# Substitutions in an antibody Fv against a bacterial CoA transferase subunit

The starting design was an antibody Fv modelled against a putative bacterial succinyl-CoA:3-ketoacid coenzyme A transferase subunit B, with its VH and VL domains meeting over a surface loop. All structures and binding effects described here were computed, not measured.

Target sequence: MIRAKKVNLTILGAMEVSENGDIANWKIPGKMVKGMGGAMDLVASADNIIVAMQHVNKAGESKLLPACTLPLTGVRCVKKIVTELAVLDVLPEGGFKLLERVPGVSVEEIKAATAGKLIIEGEIPEMVF

Starting design: VH: QVQLVQSGAEVKKPGASVKVSCKASGYDFTKRLIHWVRQAPGQGLEWMGYINTLSGYTKYHQNFKDRVTMTRDTSISTAYMELSRLRSDDTAVYYCARTKKEEDYWTGMDYWGQGTTVTVSS VL: DIVMSQSPSSLSASVGDRVTITCKSSQSLYDSDDGKNDLAWYQQKPGKSPKLLIYWADKLESGVPDRFSGSGSGTDFTLTISSLQPEDFATYYCQQSLDPYTFGQGTKLEIK

This is the structural model for those sequences.
């Protein structure tokens, strides 16, 4: 299905995403996917991959990392991330570009929550629902 | 031997601020969260928030989010909790507590400071 | 917040008794990330800091006597003291760490 490159938007969950767009232990809604096997077919076919994930774990440790610590389920495939704190792009040259912040979340809080390279250009607007 | 030593008792007027310190020893300070928990006289335990001592990330309970600031200084292994615009019902013992880490997951609060009594009265 | 309700609020018992304290949460405490119930039990004596007894609902903290045990899953949890000792008279708290943290109101255990 996703291998046909006809899917315009795919939303995945993840345990980690790196600043280079690697993804580890992603979730399809209602499923957990570990390793590269089955999830590789989904990733290889998608044009627009959005990862919906938590920015930090229960301990405030970043899930947006310089490099993944868990086994990879995709390599350099993530383009956009939506978290409980922010919306970010993963740039082709590497880095998480901050696009929007959740209402009431400061840029300083997002900086503390992001272990990978965070790129901030100009004023960051709040998300509109 | 893990130890959390808190600053001494404070007496404050309504509207003031208080800053309580919590100095950690006996472990790598940046490897564990520090929680802040308070207990009003004769009452139960109330979680206020935590700080991730490595990153500086904080999470506050919604009842305190507009009045509390949690910080740390890793060079002296010390966490701080500052509560502003004090009211008489902020009179309590304030504890810092270290999170337990088991099998790479966070669970419970395994070491606690001795507590800091903050009294707010006119 | 996840509401934590303890029962009973207070309890009188004698040395040697078996004591059971219950804790109910307003939603399941099962955490799919670690496969555990994110529930802890604490003991607090007057004028002292709380002491961790049980984590993950049923795991005994190091240095805690094995007369203490925890059980339960989902929304219903129990702390048991199999043979009450004089040093066990204290207030006991349950605490959830799933989202983000709340304590039960406490159970005071008094000597009969």
């Amino acid at each position: 299905m996703i291998r046909a490159k006809k899917v315009n938007l795919t939303i995945l969950g993840a345990m980690e995403v790196s600043e280079n767009g690697d993804i580890a232990n992603w979730k399809i809604p209602g499923k957990m996917v570990k390793g590269m096997g089955g999830a590789m077919d989904l990733v290889a076919s998608a044009d627009n991959i959005i990862v919906a994930m938590q920015h930090v774990n229960k301990a405030g440790e970043s899930k947006l990392l310089p490099a993944c610590t868990l086994p990879l389920t995709g390599v350099r495939c993530v383009k956009k991330i939506v978290t409980e704190l922010a919306v970010l792009d993963v740039l082709p040259e590497g880095g998480f570009k901050l696009l929007e912040r959740v209402p009431g979340v400061s840029v300083e809080e997002i900086k503390a929550a992001t272990a990978g390279k965070l790129i901030i250009e100009g004023e960051i607007p709040e998300m509109v629902f | 031997q893990v130890q959390l030593v808190q600053s001494g008792a404070e007496v404050k007027k309504p509207g003031a601020s208080v800053k309580v310190s919590c100095k950690a020893s006996g472990y790598d300070f940046t490897k564990r969260l520090i929680h802040w928990v308070r207990q009003a006289p004769g009452q139960g335990l109330e979680w206020m928030g935590y700080i991730n001592t490595l990153s500086g990330y904080t999470k506050y309970h919604q009842n305190f989010k507009d009045r509390v600031t949690m910080t740390r200084d890793t060079s002296i292994s010390t966490a701080y909790m500052e509560l502003s615009r004090l009211r008489s019902d902020d009179t309590a013992v304030y504890y810092c507590a270290r999170t337990k880490k088991e099998e790479d997951y966070w669970t419970g609060m395994d070491y606690w400071g001795q507590g800091t009594t903050v009294t707010v009265s006119s | 917040d996840i509401v934590m309700s303890q029962s009973p609020s207070s309890l009188s018992a004698s040395v040697g008794d078996r004591v059971t304290i219950t804790c109910k949460s307003s939603q399941s405490l099962y955490d799919s990330d670690d496969g555990k119930n994110d529930l802890a039990w604490y003991q607090q004596k007057p004028g002292k800091s709380p002491k961790l007894l049980i984590y993950w609902a049923d795991k005994l903290e190091s240095g805690v006597p094995d007369r203490f045990s925890g059980s339960g899953s989902g929304t219903d949890f129990t702390l048991t003291i199999s043979s009450l000792q004089p040093e066990d008279f204290a207030t006991y708290y349950c605490q959830q760490s799933l989202d983000p943290y709340t304590f039960g109101q406490g159970t005071k255990l008094e000597i009969k």

Numbering is sequential along each chain. Binder residues carry a VH or VL label, and unlabelled residues belong to the target.

The interface centred on the target loop from Val56 to Lys63. VH Tyr50 lay against Lys58, Ala59 and Gly60, hydrogen bonding to the backbone of Lys58 and Gly60. VH Asn52 bonded to the backbone of Ala59, and VH Leu33 rested on that alanine. VH Trp106 covered Ala59 and Glu61 and hydrogen bonded to the glutamate, while VH Tyr57 spanned from Val56 and Gly60 to the helix residues Ala112 and Ala113. VL Asp31 and VL Asp38 formed salt bridges with Lys58.

## Leucine in place of VH Thr99

My read on leucine in place of VH Thr99 was a predicted loss in affinity. This CDR-H3 threonine had no steady target contact, and the variant could not be placed reliably, so the contacts did not explain the loss. The starting design remained the current lead.

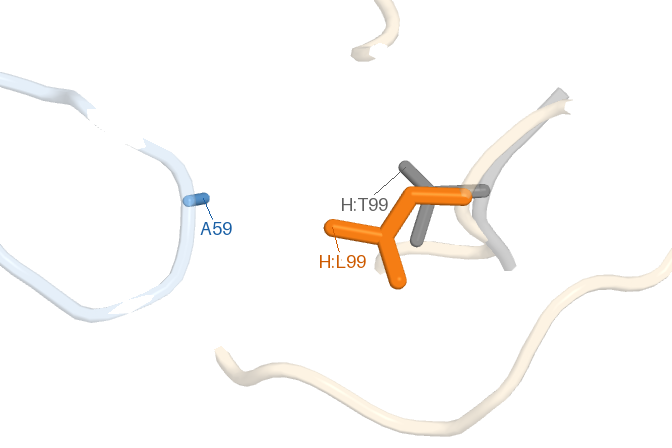
Leucine in place of VH Thr99 near target Ala59, with the old side chain gray, the new one orange and the target blue. In every panel, a dashed line is a polar contact in that particular model; the text counts only contacts that most of the models share.

## Serine in place of VH Tyr57

For serine in place of VH Tyr57, computed affinity declined from the current lead. The CDR-H2 tyrosine had covered Val56, Gly60, Ala112 and Ala113, whereas the variant gave no dependable binding geometry. Serine was probably too small to span this largely nonpolar patch.

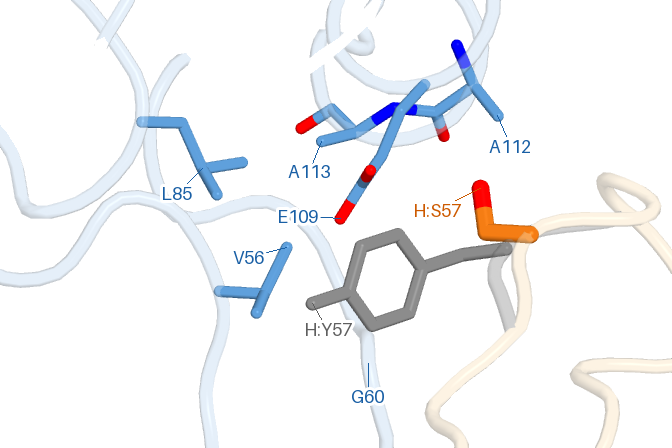
Serine in place of VH Tyr57, overlaid on the earlier pose beside target Val56, Gly60, Ala112 and Ala113.

## Tyrosine in place of VH Trp106

The design with tyrosine in place of VH Trp106 was predicted to bind about equally well. Tyrosine reproduced the packing against Ala59 and Glu61 and the hydrogen bond to Glu61, suggesting that either aromatic donor could serve. VL Ser32 also gained a backbone hydrogen bond with Lys27. The current lead kept its tryptophan.

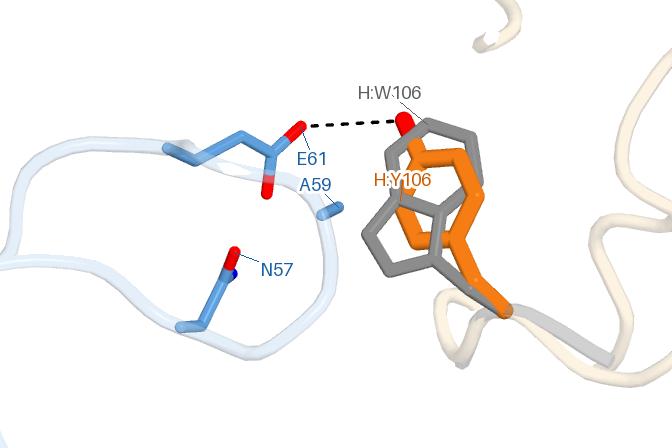
Tyrosine in place of VH Trp106, with target Asn57, Ala59 and Glu61.

## Threonine in place of VH Asn52 and tyrosine in place of VL Asp33

With threonine in place of VH Asn52 and tyrosine in place of VL Asp33, the target was expected to find the Fv a looser partner. The asparagine had bonded to the Ala59 backbone, and the aspartate had only grazed Met15. The variant's placement was uncertain, and neither substitution could be blamed alone. Both were dropped.

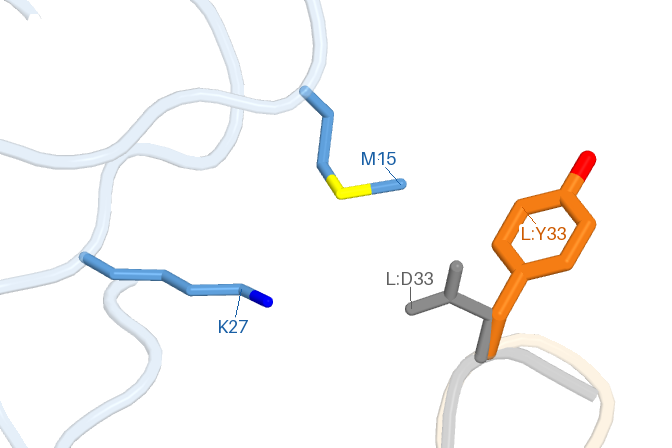
Tyrosine in place of VL Asp33, overlaid on the earlier pose beside target Met15 and Lys27.

## Lysine in place of VH Leu54

I read lysine in place of VH Leu54 as a predicted gain in affinity. Neither side chain made steady contact with the target, although a salt bridge appeared between VL Asp33 and Lys27. Any benefit was presumably indirect, since local contacts offered no explanation. This design became the current lead.

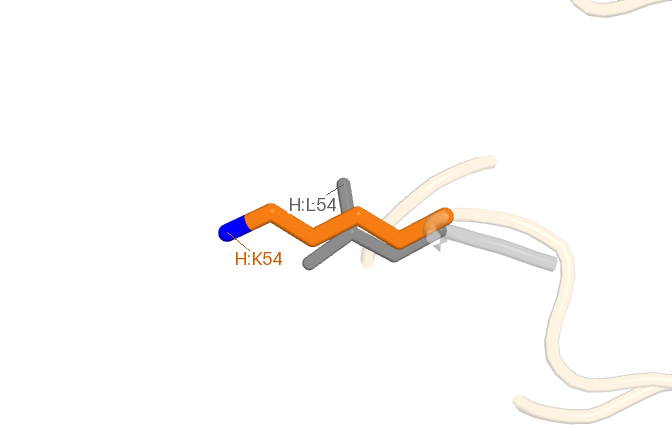
Lysine in place of VH Leu54, with no target residue near enough to be drawn.

## Serine in place of VH Leu33 and asparagine in place of VH Ser55

For serine in place of VH Leu33 together with asparagine in place of VH Ser55, computed affinity improved over the current lead. Where leucine had rested on Ala59, VH Ser33 hydrogen bonded to its backbone. VH Ser55 had merely brushed Gly60 and Ala112, but the longer asparagine bonded to the backbone of both.

Glycine and alanine leave their backbone relatively accessible, which may explain why small polar partners suited this site. Elsewhere, VH Asn52 settled against Gly60, and VL Asp33 met Met15 and switched its salt bridge from Lys27 to Lys63. Both substitutions were carried forward, with their separate contributions unresolved.

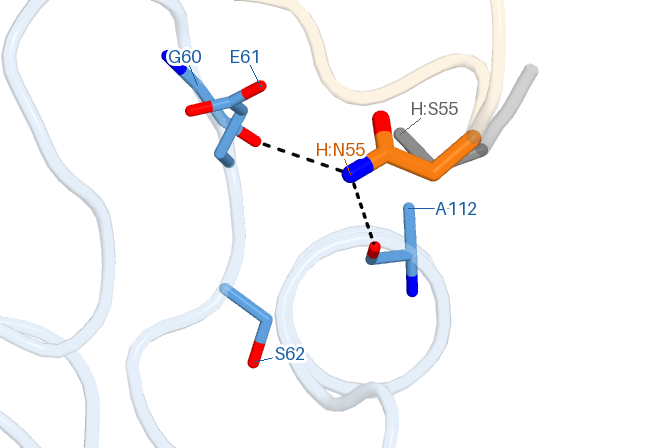
Asparagine in place of VH Ser55, with target Gly60, Glu61, Ser62 and Ala112.

## Aspartate in place of VH Asn52 and glutamate in place of VL Asp31

The design with aspartate in place of VH Asn52 and glutamate in place of VL Asp31 was predicted to bind far worse. The asparagine had engaged Ala59 and Gly60, and VL Asp31 had paired with Lys58. No trustworthy pose emerged for the variant. Aspartate lacks asparagine's amide donor, and glutamate holds its charge farther out, so either change might have hurt. Neither was kept.

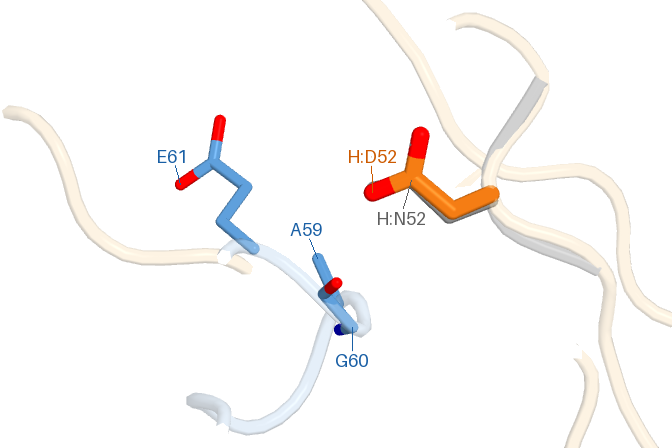
Aspartate in place of VH Asn52, overlaid on the earlier pose beside target Ala59, Gly60 and Glu61.

## Threonine in place of VH Asn52

With threonine in place of VH Asn52 as the only change, the Fv was modelled as a far looser partner. Threonine still lay against Gly60 but lost the bond to the Ala59 backbone, and VH Asn55 lost its bonds to Gly60 and Ala112. VH Asn52 therefore seemed both to hold the target and to position its own loop, and it was retained.

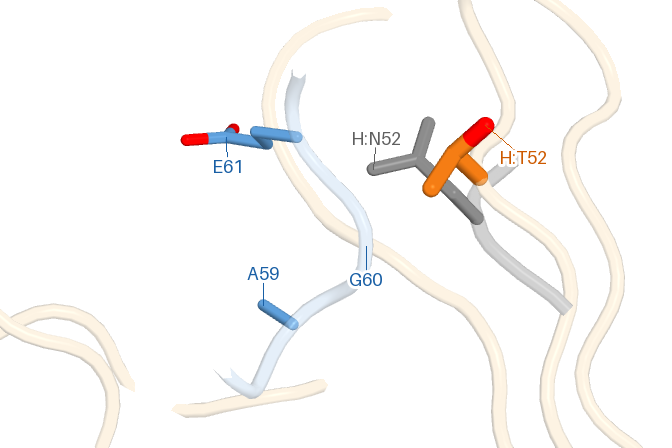
Threonine in place of VH Asn52, with target Ala59, Gly60 and Glu61.

## Leucine in place of VH Thr99, revisited

My read on leucine in place of VH Thr99, in this background, was a predicted gain in affinity. Leucine reached Ala59, giving its methyl group a nonpolar partner where threonine had made no lasting contact. VL Asp33 regained its salt bridge with Lys27, while VH Tyr50 stopped packing against Lys58.

The same substitution had fared worse in the starting design. One possibility is that shrinking VH Leu33 to serine had freed space beside Ala59, though no design isolated that link. This design became the current lead.

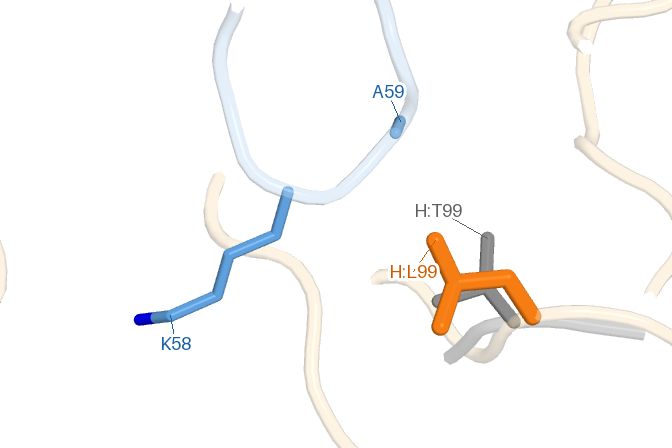
Leucine in place of VH Thr99, with target Lys58 and Ala59.

## Aspartate in place of VH Ser33 and tyrosine in place of VH Trp106

For aspartate in place of VH Ser33 with tyrosine in place of VH Trp106, computed affinity showed no real departure from the current lead. Aspartate stayed against Ala59 but gave up serine's bond to its backbone. Tyrosine preserved the Ala59 and Glu61 contacts and added a backbone hydrogen bond with Lys58. The changes may have offset each other, or both may have mattered little. Neither was adopted.

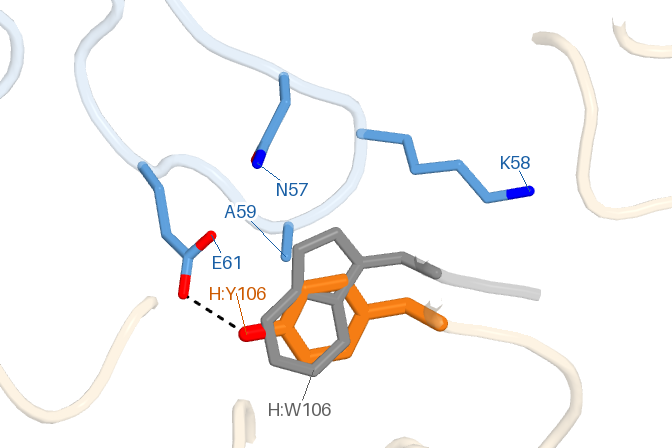
Tyrosine in place of VH Trp106, with target Asn57, Lys58, Ala59 and Glu61.

## Leucine in place of VH Gly56

The design with leucine in place of VH Gly56 was predicted to bind about equally well. Both residues only skimmed Ala112, so the added bulk apparently found nothing useful to cover. The salt bridge from VL Asp33 to Lys27 disappeared, and the current lead stayed as it was.

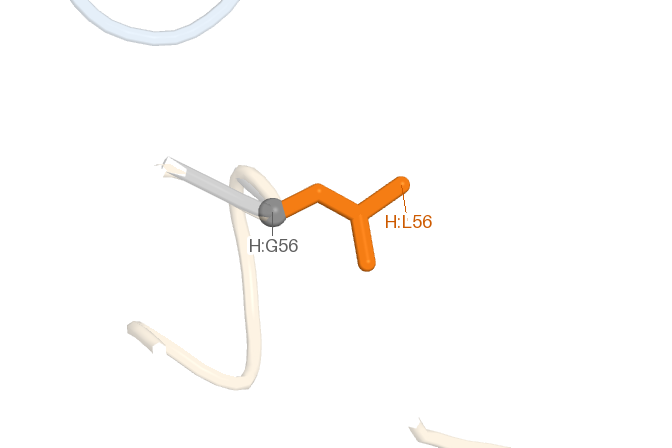
Leucine in place of VH Gly56, with no target residue close enough to be shown.

## Threonine in place of VL Tyr101

With threonine in place of VL Tyr101, the target was expected to find the Fv an essentially unchanged partner. The CDR-L3 tyrosine had hydrogen bonded to the Lys58 backbone, while the shorter threonine made no persistent contact. That bond appeared dispensable, although the current lead kept tyrosine.

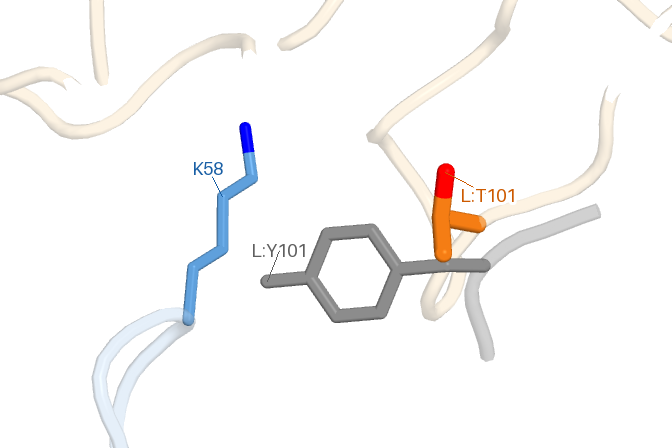
Threonine in place of VL Tyr101, with target Lys58.

## Glutamine in place of VL Asp33

I read glutamine in place of VL Asp33 as making no real difference to predicted affinity. Contact with Met15 survived, but the salt bridges with Lys27 and Lys63 gave way to a hydrogen bond with Lys63. VH Tyr105 came to rest against Lys27. Charged groups pay a price for leaving water, so these bridges may have offered little net benefit. Glutamine was not carried forward.

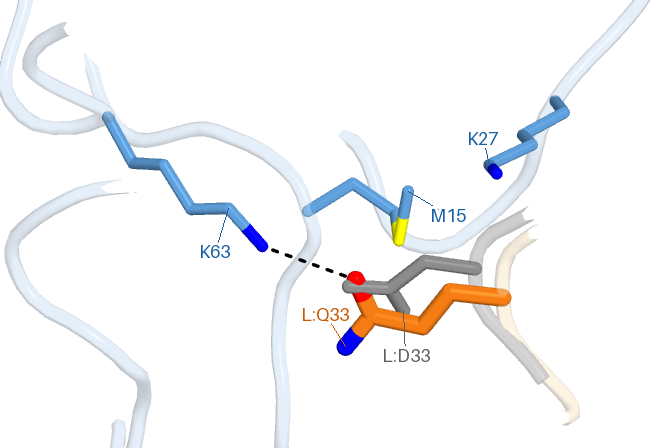
Glutamine in place of VL Asp33, with target Met15, Lys27 and Lys63.

## Tyrosine in place of VH Trp106, revisited

For tyrosine alone in place of VH Trp106, computed affinity stayed about level with the current lead. Tyrosine again covered Ala59 and Glu61 and bonded to Glu61, its hydroxyl plausibly standing in for the indole NH. Lys27 lost its salt bridge with VL Asp33 and gained contact with VH Tyr105. Tryptophan remained.

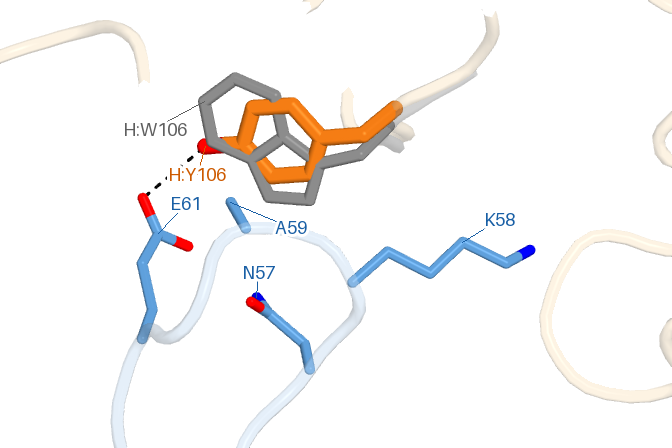
Tyrosine in place of VH Trp106, beside target Asn57, Lys58, Ala59 and Glu61.

## Valine in place of VH Tyr50

The design with valine in place of VH Tyr50 was predicted to bind worse. Tyrosine had lain across Ala59 and Gly60 and bonded to the Gly60 backbone, whereas valine, short and without a hydroxyl, held no steady contact. VH Asn55 also lost its bond to Ala112, and VH Trp106 exchanged its Glu61 contacts for packing against Lys58. The ring probably helped seat the whole target loop, and it was kept.

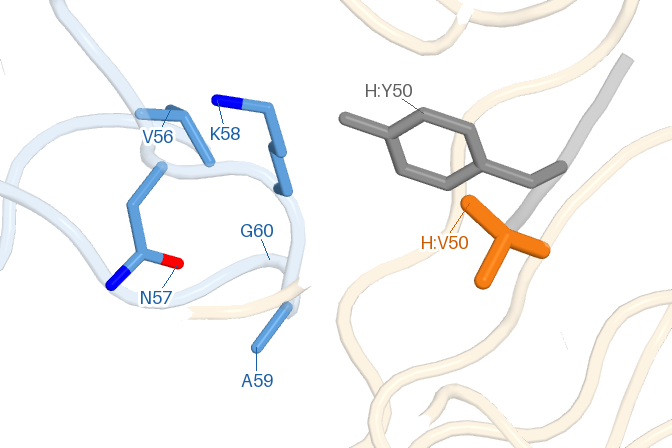
Valine in place of VH Tyr50, with the target loop from Val56 to Gly60.

## Serine in place of VH Tyr57, revisited

With serine in place of VH Tyr57, the Fv was modelled as a far looser partner than the current lead. Tyrosine had covered Val56, Gly60, Leu85, Ala112 and Ala113, but serine scarcely reached Gly60. Hydrogen bonds from VH Tyr50 to Gly60, VH Asn55 to Ala112 and VH Trp106 to Glu61 vanished too, suggesting that the ring braced the wider interface. Serine was set aside.

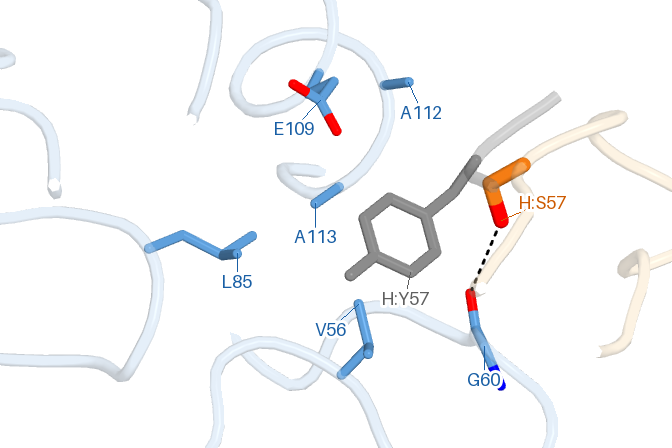
Serine in place of VH Tyr57, with target Val56, Gly60, Leu85, Glu109, Ala112 and Ala113.

## Leucine in place of VH Asn52

My read on leucine in place of VH Asn52 was a large predicted loss in affinity. Leucine, similar in shape but nonpolar, lay against Gly60 and Glu61 without bonding to Ala59. VH Ser33 and VH Asn55 also lost their bonds to the target backbone. New packing by VH Trp106 and VL Asp38 against Lys58 apparently could not replace that polar network, and the current lead stood.

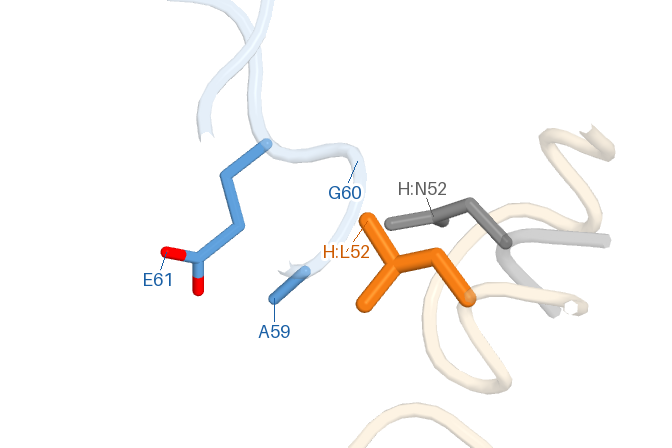
Leucine in place of VH Asn52, with target Ala59, Gly60 and Glu61.

## The final design

The best design overall carried serine in place of VH Leu33, lysine in place of VH Leu54, asparagine in place of VH Ser55 and leucine in place of VH Thr99. It was predicted to bind far better than the starting design, and its interface was modelled with confidence.

Final design: VH: QVQLVQSGAEVKKPGASVKVSCKASGYDFTKRSIHWVRQAPGQGLEWMGYINTKNGYTKYHQNFKDRVTMTRDTSISTAYMELSRLRSDDTAVYYCARLKKEEDYWTGMDYWGQGTTVTVSS VL: DIVMSQSPSSLSASVGDRVTITCKSSQSLYDSDDGKNDLAWYQQKPGKSPKLLIYWADKLESGVPDRFSGSGSGTDFTLTISSLQPEDFATYYCQQSLDPYTFGQGTKLEIK

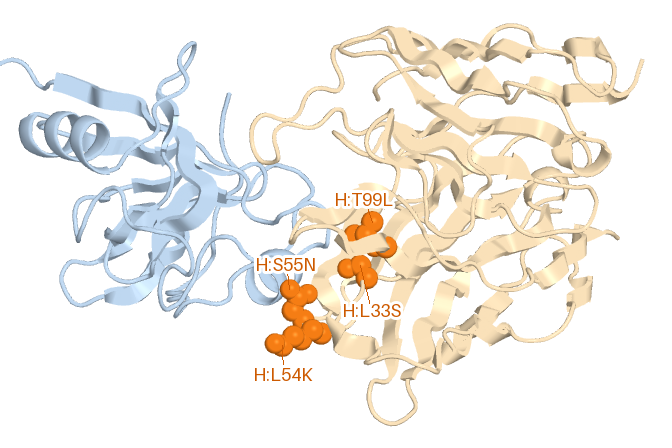
The whole final complex, with the target pale blue, the binder pale orange and the side chains that differ from the start as orange spheres.

## What this target wants from a binder

The predictions favored small polar side chains bonding to the target backbone at Ala59, Gly60 and Ala112. VH Asn52 was central, and VH Ser33 and VH Asn55 were favored as a pair. Around them, the models preferred aromatic rings: VH Tyr50 along the loop, VH Tyr57 between loop and helix, and either tryptophan or tyrosine at VH position 106 facing Glu61. VH Leu99 helped beside Ala59, but only after the other VH substitutions were present.

In the final model, VL Asp31, VL Asp34 and VL Asp38 gave Lys58 an acidic surround, though none was varied alone. VH Gly56, VL Asp33 and VL Tyr101 each tolerated a replacement without predicted gain. The predictions argued against shrinking VH Tyr50 or VH Tyr57 and against giving up the amide of VH Asn52, changes whose effects spread to neighbouring hydrogen bonds.